Q: What chemical problem does this site on the chemoreceptor zinc-binding domain-containing protein from a Bryobacteraceae bacterium pose?

A: The surface is mostly helical, with small or greasy side chains scattered among polar and charged ones. A binder has to bury the former while leaving the latter a partner or access to water. All the structures and effects described here are computed predictions of the interface, not measurements.

Q: The target sequence is: MDAKVMAKRSELVSMVRRAISSHIRWRAYAQGLVAGVPVTEDKLPVAHTECRFGKWYFGEGMSAFGHLQIFKDIQGPHETLHAVYAQIHELVSRQRLAEAEAKLAQLTAISRTLIEQLELLEAEVGSR

The starting binder, a nanobody numbered sequentially along its chain, is: EVQLVESGGGLVQAGGSLRLSCVASGITLGGQTFAWYRQPPGNERDWVATIVTIGHVLADSVKGRFTVSRDNAKNTLYLQMNSLEPEDTATYYCWDFYNKIWGQGTLVTVSS

Here is the predicted structure of the unmutated complex.
């Protein structure tokens, strides 16, 4: 196996596992927001392109794996999750809690889809 | 039976506009999450937009040119496409996140 190929696969697996863990945490942060738990500054909304996974996804990740449908399928759920989290944060800051709670159910469904797709990507590349 | 049916595609010159519709039957749009995707000829499917209960998210490649909306009374999603470019040529699909169902697609061809 070419060392460069092994390094790219190892980088993908590491990035995918971190992305799964961090985006599970975003769901938990959203649950806390709706329950009235204040967020610290490091849990404030961030653009999908500016999280650690997003920087990799639109950079080196896209160059190496952008030809794979399962890789491209990550973009929609990932961007949507970040946008909906920001919407929940905004609604809570304006005391629109019933609307924030309704969006939390949507965030949960989007998070499941994102994590399932990340797991498929890990399996596809990890088996190569 | 749950179905999504896209329409409104066609041939348009660069710089032109089209409005696509996605009519849902057997499901209610309200309270659900849907998306628009497109597949250029001979290429992989790209995400275009997600429509949530309140608001939407657009892919960067279409921001400023495309808008999305829904009419819950007509159970219809819309994709308004302005300032079309040849690179927007694709079959456009709507996608139901909950039921994991695609529509059949509507072809948009943008010529120079």
């Amino acid at each position: 196996m070419d060392a460069k190929v092994m390094a790219k696969r190892s980088e993908l697996v590491s990035m995918v596992r971190r992305a799964i863990s961090s985006h599970i945490r975003w769901r938990a942060y959203a649950q806390g927001l709706v329950a009235g738990v204040p967020v610290t500054e490091d849990k404030l909304p961030v653009a999908h392109t500016e999280c650690r996974f997003g920087k990799w996804y639109f950079g080196e990740g896209m160059s190496a794996f952008g030809h794979l449908q399962i890789f491209k399928d990550i973009q929609g759920p990932h961007e949507t999750l970040h946008a909906v989290y920001a919407q929940i944060h905004e609604l809570v800051s304006r005391q629109r809690l019933a609307e924030a709670e309704a969006k939390l159910a949507q965030l949960t469904a989007i998070s499941r889809t994102l994590i399932e797709q990340l797991e498929l990507l890990e399996a596809e590349v990890g088996s190569r | 039976e749950v179905q999504l049916v896209e329409s409104g595609g066609g041939l348009v010159q660069a710089g032109g506009s089209l409005r696509l519709s996605c009519v849902a039957s057997g499901i209610t749009l309200g309270g659900q999450t849907f998306a628009w995707y497109r597949q250029p000829p001979g290429n992989e499917r790209d995400w275009v937009a997600t429509i949530v209960t309140i608001g939407h998210v657009l892919a960067d490649s279409v921001k400023g040119r495309f808008t999305v909306s829904r009419d819950n009374a007509k159970n219809t999603l819309y994709l308004q496409m302005n300032s079309l470019e040849p690179e927007d040529t694709a079959t456009y699909y709507c996608w139901d996140f909950y039921n994991k169902i695609w529509g059949q697609g509507t072809l948009v061809t943008v010529s120079s």

Each round changes the template, the best design so far. With I to G at position 54, in the binder's CDR2, does predicted binding drop?

A: No, it holds steady. Neither version settles into a reliable placement on the target, so there are no contacts to compare. The starting design remains the template.

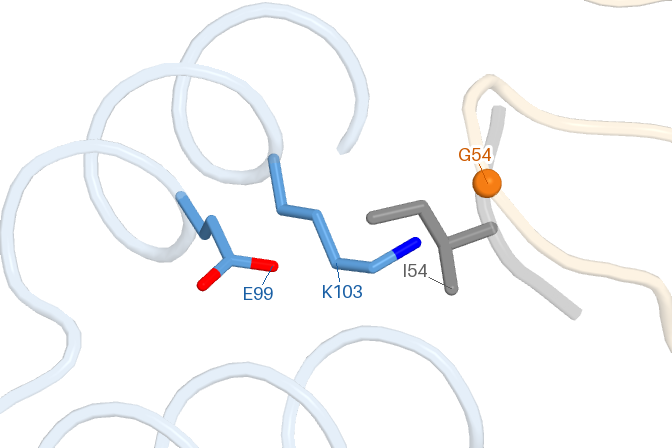
The change from I to G at position 54 near target E99 and K103, with the old side chain gray, the new one orange and target residues blue. Here and below, any dashes link polar atoms that lie close in one sampled model; the discussion ignores those that don't recur across predictions.

Q: Would the binder be expected to bind better or worse after V to M at position 57, also in CDR2?

A: Worse, apparently. Methionine is longer and more flexible than valine, but with both placements uncertain, no contact explains the loss. V57 stays.

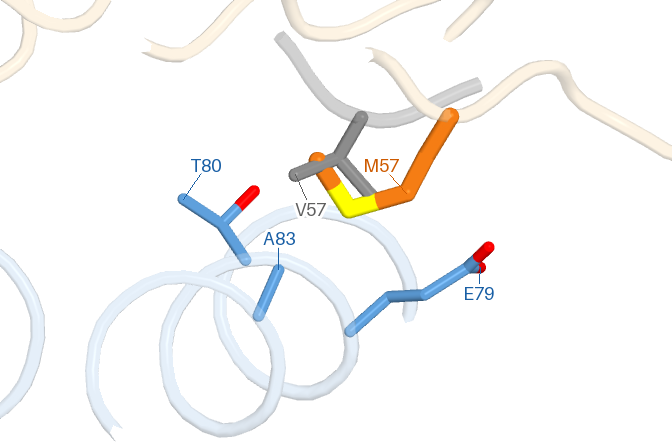
The change from V to M at position 57, with target E79, T80 and A83.

Q: Would a variant with T to I at position 33, in CDR1, be predicted to outcompete the template?

A: Yes, plausibly by a wide margin. The nanobody now takes up a well-defined position, with I33 resting against target Q106 and I110. Isoleucine keeps threonine's branched shape but replaces its hydroxyl with hydrocarbon, which probably suits I110 and the carbon stem of Q106. This design becomes the template.

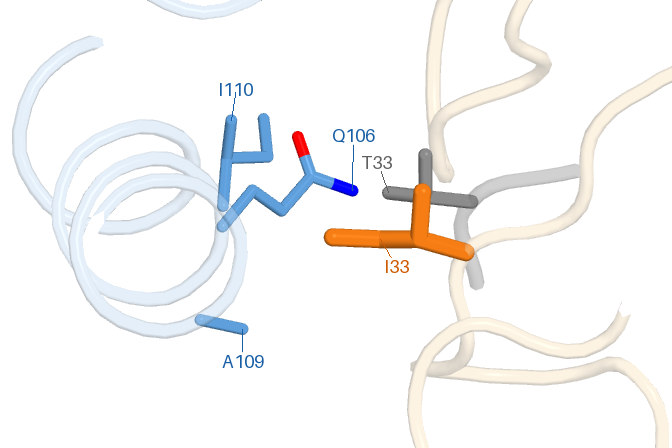
The change from T to I at position 33, with target Q106, A109 and I110.

Q: Up, down or flat: how does H to T at position 56, in CDR2, affect modelled binding?

A: Down. Either residue only grazes target Q87. The variant even gains a hydrogen bond from the backbone of binder T53 to target Q106, so the contacts do not account for the decline. H56 is kept.

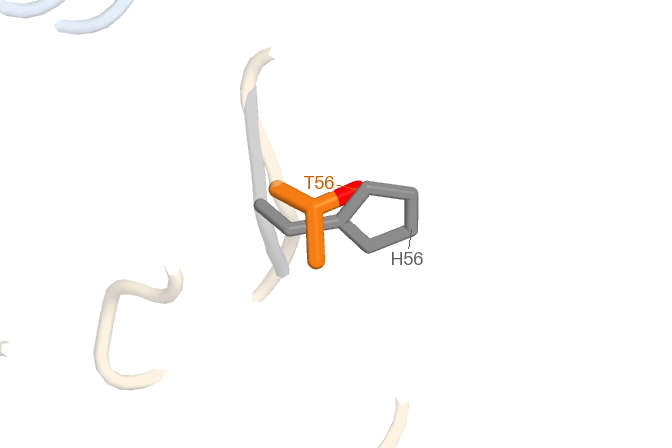
The change from H to T at position 56, with no target residue close enough to be drawn.

Q: Is predicted binding lower or higher after V to Y at position 57?

A: Much lower. V57 lies against target A83, whereas with tyrosine the nanobody no longer has a dependable placement. Alanine offers only a small patch, and the large ring may be a poor fit there. The template keeps valine.

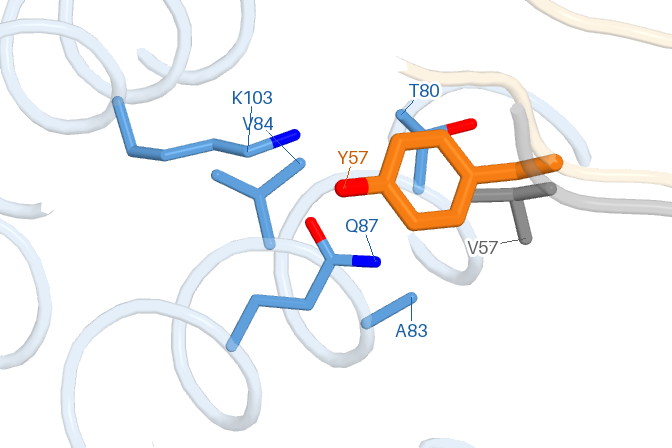
The change from V to Y at position 57, with target T80, A83, V84, Q87 and K103.

Q: Take T to L at position 50, in CDR2. Does computed binding drop?

A: Yes, sharply. Binder T50 both touches target T80 and hydrogen-bonds to it, and with leucine the whole arrangement becomes uncertain. Leucine is larger and has no hydroxyl, so it probably spoils a close polar pairing. T50 stays.

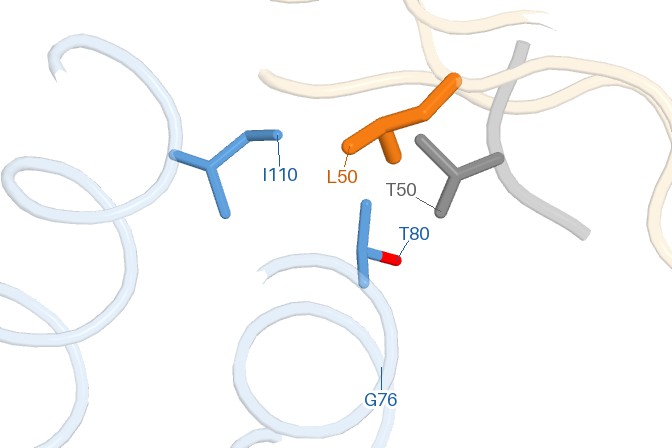
The change from T to L at position 50, with target G76, T80 and I110.

Q: Should we expect better or worse binding after F to M at position 97, in CDR3?

A: Better. F97 leans on target T113, and M97 keeps that contact while also reaching I110. A flexible hydrophobic chain may follow the helix surface more closely than a rigid ring can. M97 joins I33 in the template.

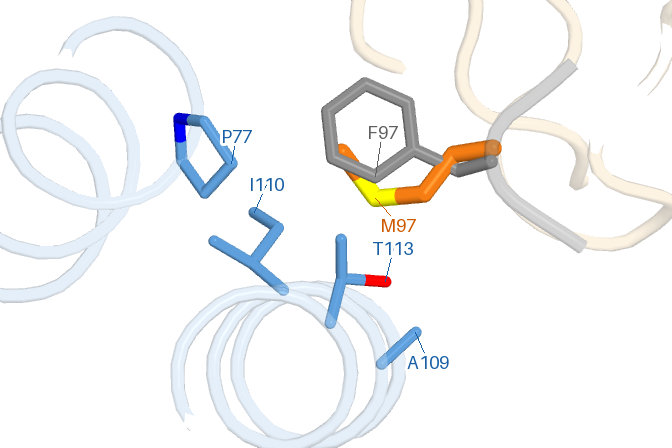
The change from F to M at position 97, with target P77, A109, I110 and T113.

Q: On this template, would V to Y at position 57 be predicted to outcompete it?

A: No, plausibly it would lose badly. V57 sits against target T80 and A83. Tyrosine keeps those contacts, extends to V84 and Q87, and hydrogen-bonds to Q87 and K103, so the contacts alone would suggest a gain. Since methionine also fared worse, a reasonable inference is that this position prefers a compact side chain. Valine remains.

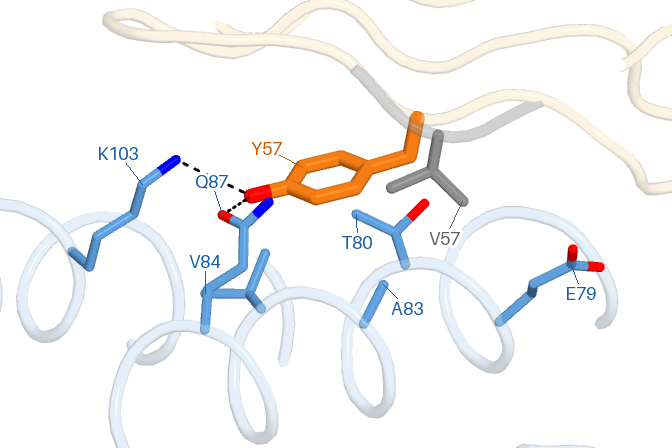
The change from V to Y at position 57, with target T80, A83, V84, Q87 and K103.

Q: Up, down or flat: what is the prediction for binding with Y to T at position 98, in CDR3?

A: Flat. Y98 lies against target A109, while threonine makes no lasting contact with the target. The ring's contact therefore seems to contribute little. With no gain, the template retains Y98.

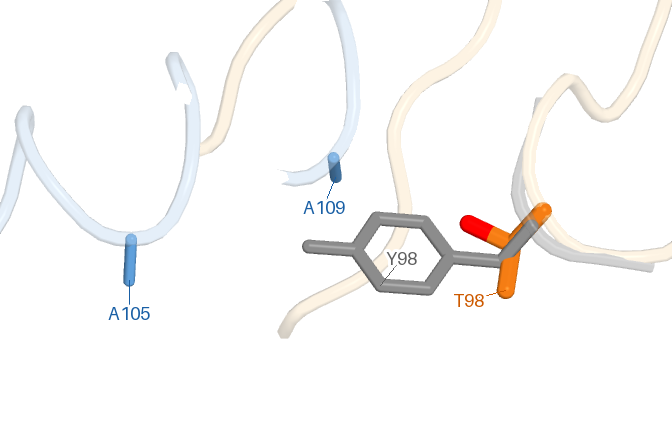
The change from Y to T at position 98, with target A105 and A109.

Q: Is modelled binding lower or higher after K to N at position 100, in CDR3?

A: Higher. K100 forms a salt bridge with target E116, which N100 gives up, merely brushing Q117. Elsewhere, binder M97 loses touch with I110, but the framework residue Y37 now lies against target D73 and hydrogen-bonds to the backbones of D73 and G76.

Q: How could giving up a salt bridge help?

A: An exposed salt bridge is often worth little, because water already satisfies both charges. Releasing this one may let the nanobody shift so that its framework sits better. N100 is carried forward with I33 and M97.

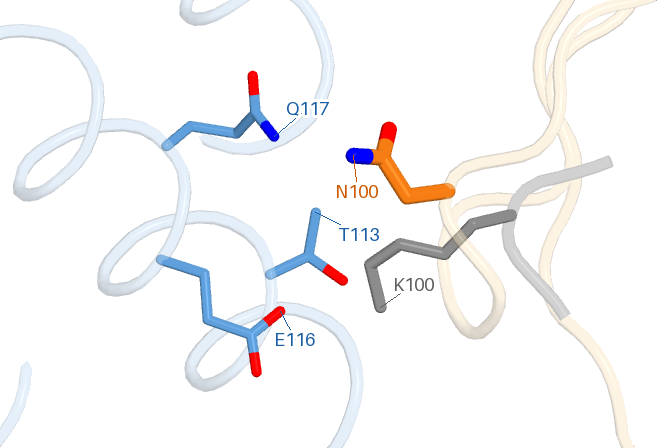
The change from K to N at position 100, with target T113, E116 and Q117.

Q: With T to Q at position 50, does predicted binding drop?

A: Yes, steeply. In place of T50's hydrogen bond and snug fit with target T80, there is no trustworthy placement at all. Glutamine can form hydrogen bonds, so polarity alone is not enough. Together with leucine, it suggests that threonine's short reach matters, and T50 is kept.

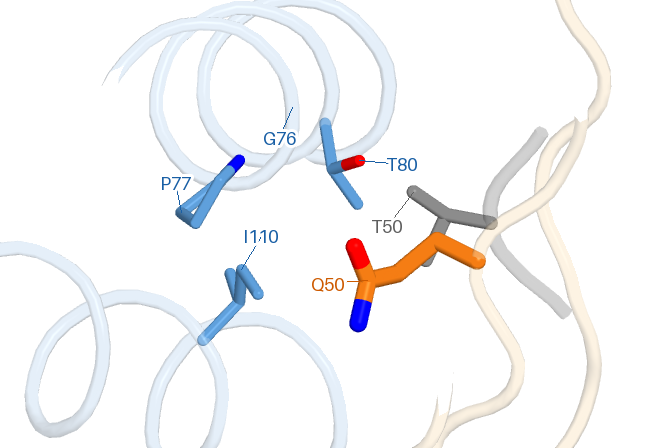
The change from T to Q at position 50, with target G76, P77, T80 and I110.

Q: Would the present template be expected to bind better or worse after I to G at position 54?

A: Neither, it should be similar. I54 hydrogen-bonds to target K103 through its backbone, while glycine has only a glancing contact with K103. Neither the side chain nor that bond appears essential. The template is unchanged.

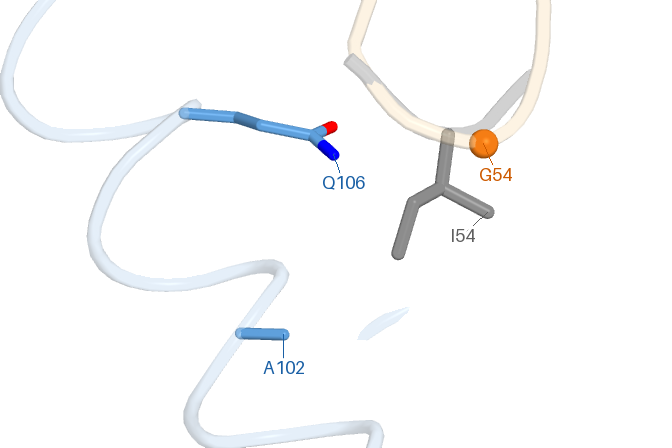
The change from I to G at position 54, with target A102 and Q106.

Q: Would H to Y at position 56 be predicted to beat the template?

A: Plausibly not; they look evenly matched. Neither ring stays in contact with the target. Since threonine does worse here, a ring may help shape the binder's own loop, though that is conjecture. H56 stays.

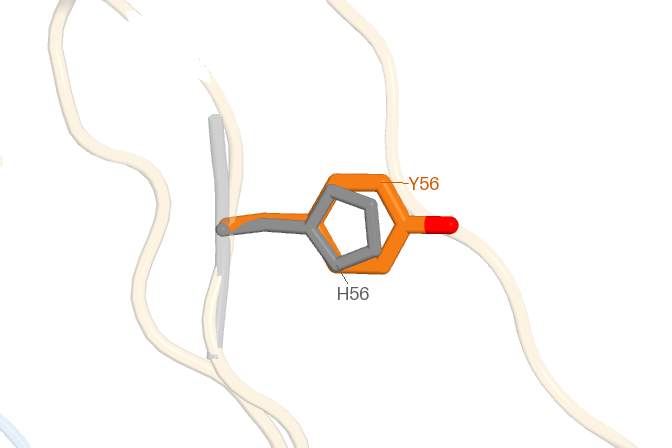
The change from H to Y at position 56, with no target residue close enough to be drawn.

Q: Up, down or flat: how does I to S at position 54 affect computed binding?

A: Flat. Serine preserves the backbone hydrogen bond to target K103 and adds a bond to Q106. The new bond may simply replace one to water, and glycine also suggests that this position is tolerant. I54 remains.

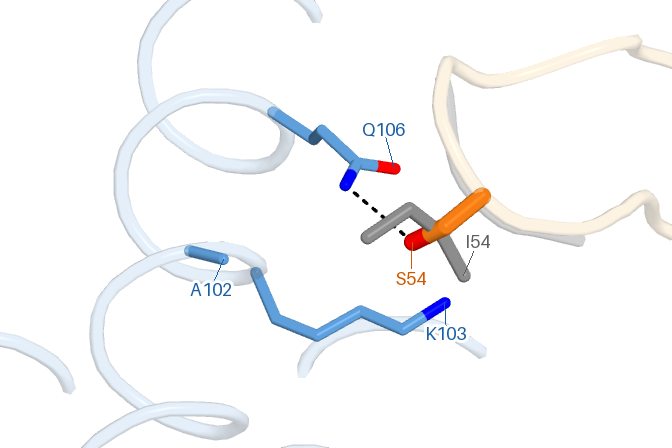
The change from I to S at position 54, with target A102, K103 and Q106.

Q: Is predicted binding lower or higher after M to L at position 97?

A: Lower. In this template M97 spans target P77 and T113. Leucine still touches T113 and gains a backbone hydrogen bond to it, but loses P77. Like phenylalanine, it is bulkier near the backbone than methionine, whose slender chain probably fits between the helices better. M97 is retained.

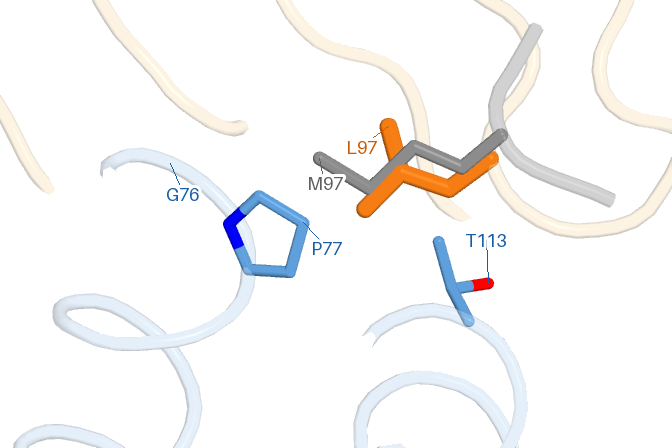
The change from M to L at position 97, with target G76, P77 and T113.

Q: Consider T to N at position 53, in CDR2. Does modelled binding drop?

A: No, it holds steady. Both small polar residues rest against target Q106, so the contact is essentially preserved. T53 stays.

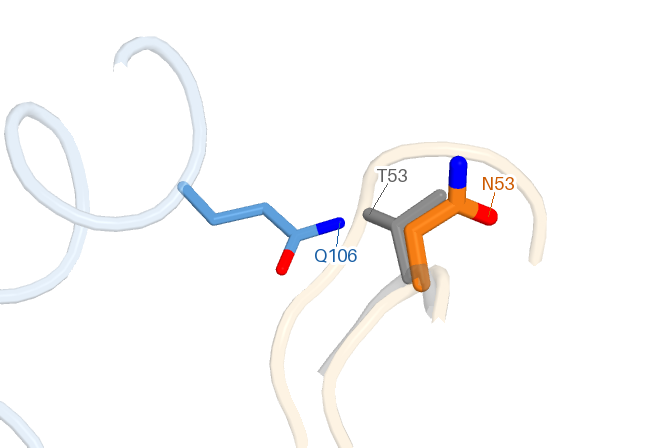
The change from T to N at position 53, with target Q106.

Q: Which design is best overall?

A: The one combining T to I at position 33, F to M at position 97 and K to N at position 100. It has a confidently modelled interface and is predicted to bind far better than the start.

Its sequence is: EVQLVESGGGLVQAGGSLRLSCVASGITLGGQIFAWYRQPPGNERDWVATIVTIGHVLADSVKGRFTVSRDNAKNTLYLQMNSLEPEDTATYYCWDMYNNIWGQGTLVTVSS

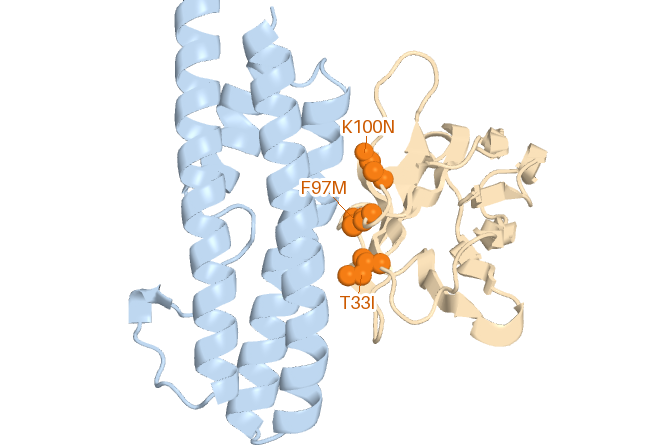
The whole final complex, with the target pale blue, the binder pale orange and the side chains that differ from the start as orange spheres.

Q: What does this target want from a binder?

A: The predictions favor a hydrophobic side chain at binder position 33, against target Q106 and I110, and a flexible, unbranched one at 97, across P77 and T113. They favor threonine at 50, paired with target T80, and compact valine at 57, over T80 and A83. At 100, neutral asparagine is preferred to lysine.

The binder's framework also supplies much of the modelled interface. Y37 bonds to the target backbone, R45 and D46 form salt bridges with target D73 and K72, and W47 covers target Q75, G76 and E79. In CDR3, W95 lies against target P77, T113 and Q117. None of these binder residues is varied, so their individual worth is unknown.

Positions 53, 54 and 98 tolerate the changes tried. The predictions argue against larger residues at 50 and 57, threonine at 56, and leucine or phenylalanine at 97. They also caution against choosing a side chain just because it adds a hydrogen bond or salt bridge, since overall fit appears to matter more on this surface.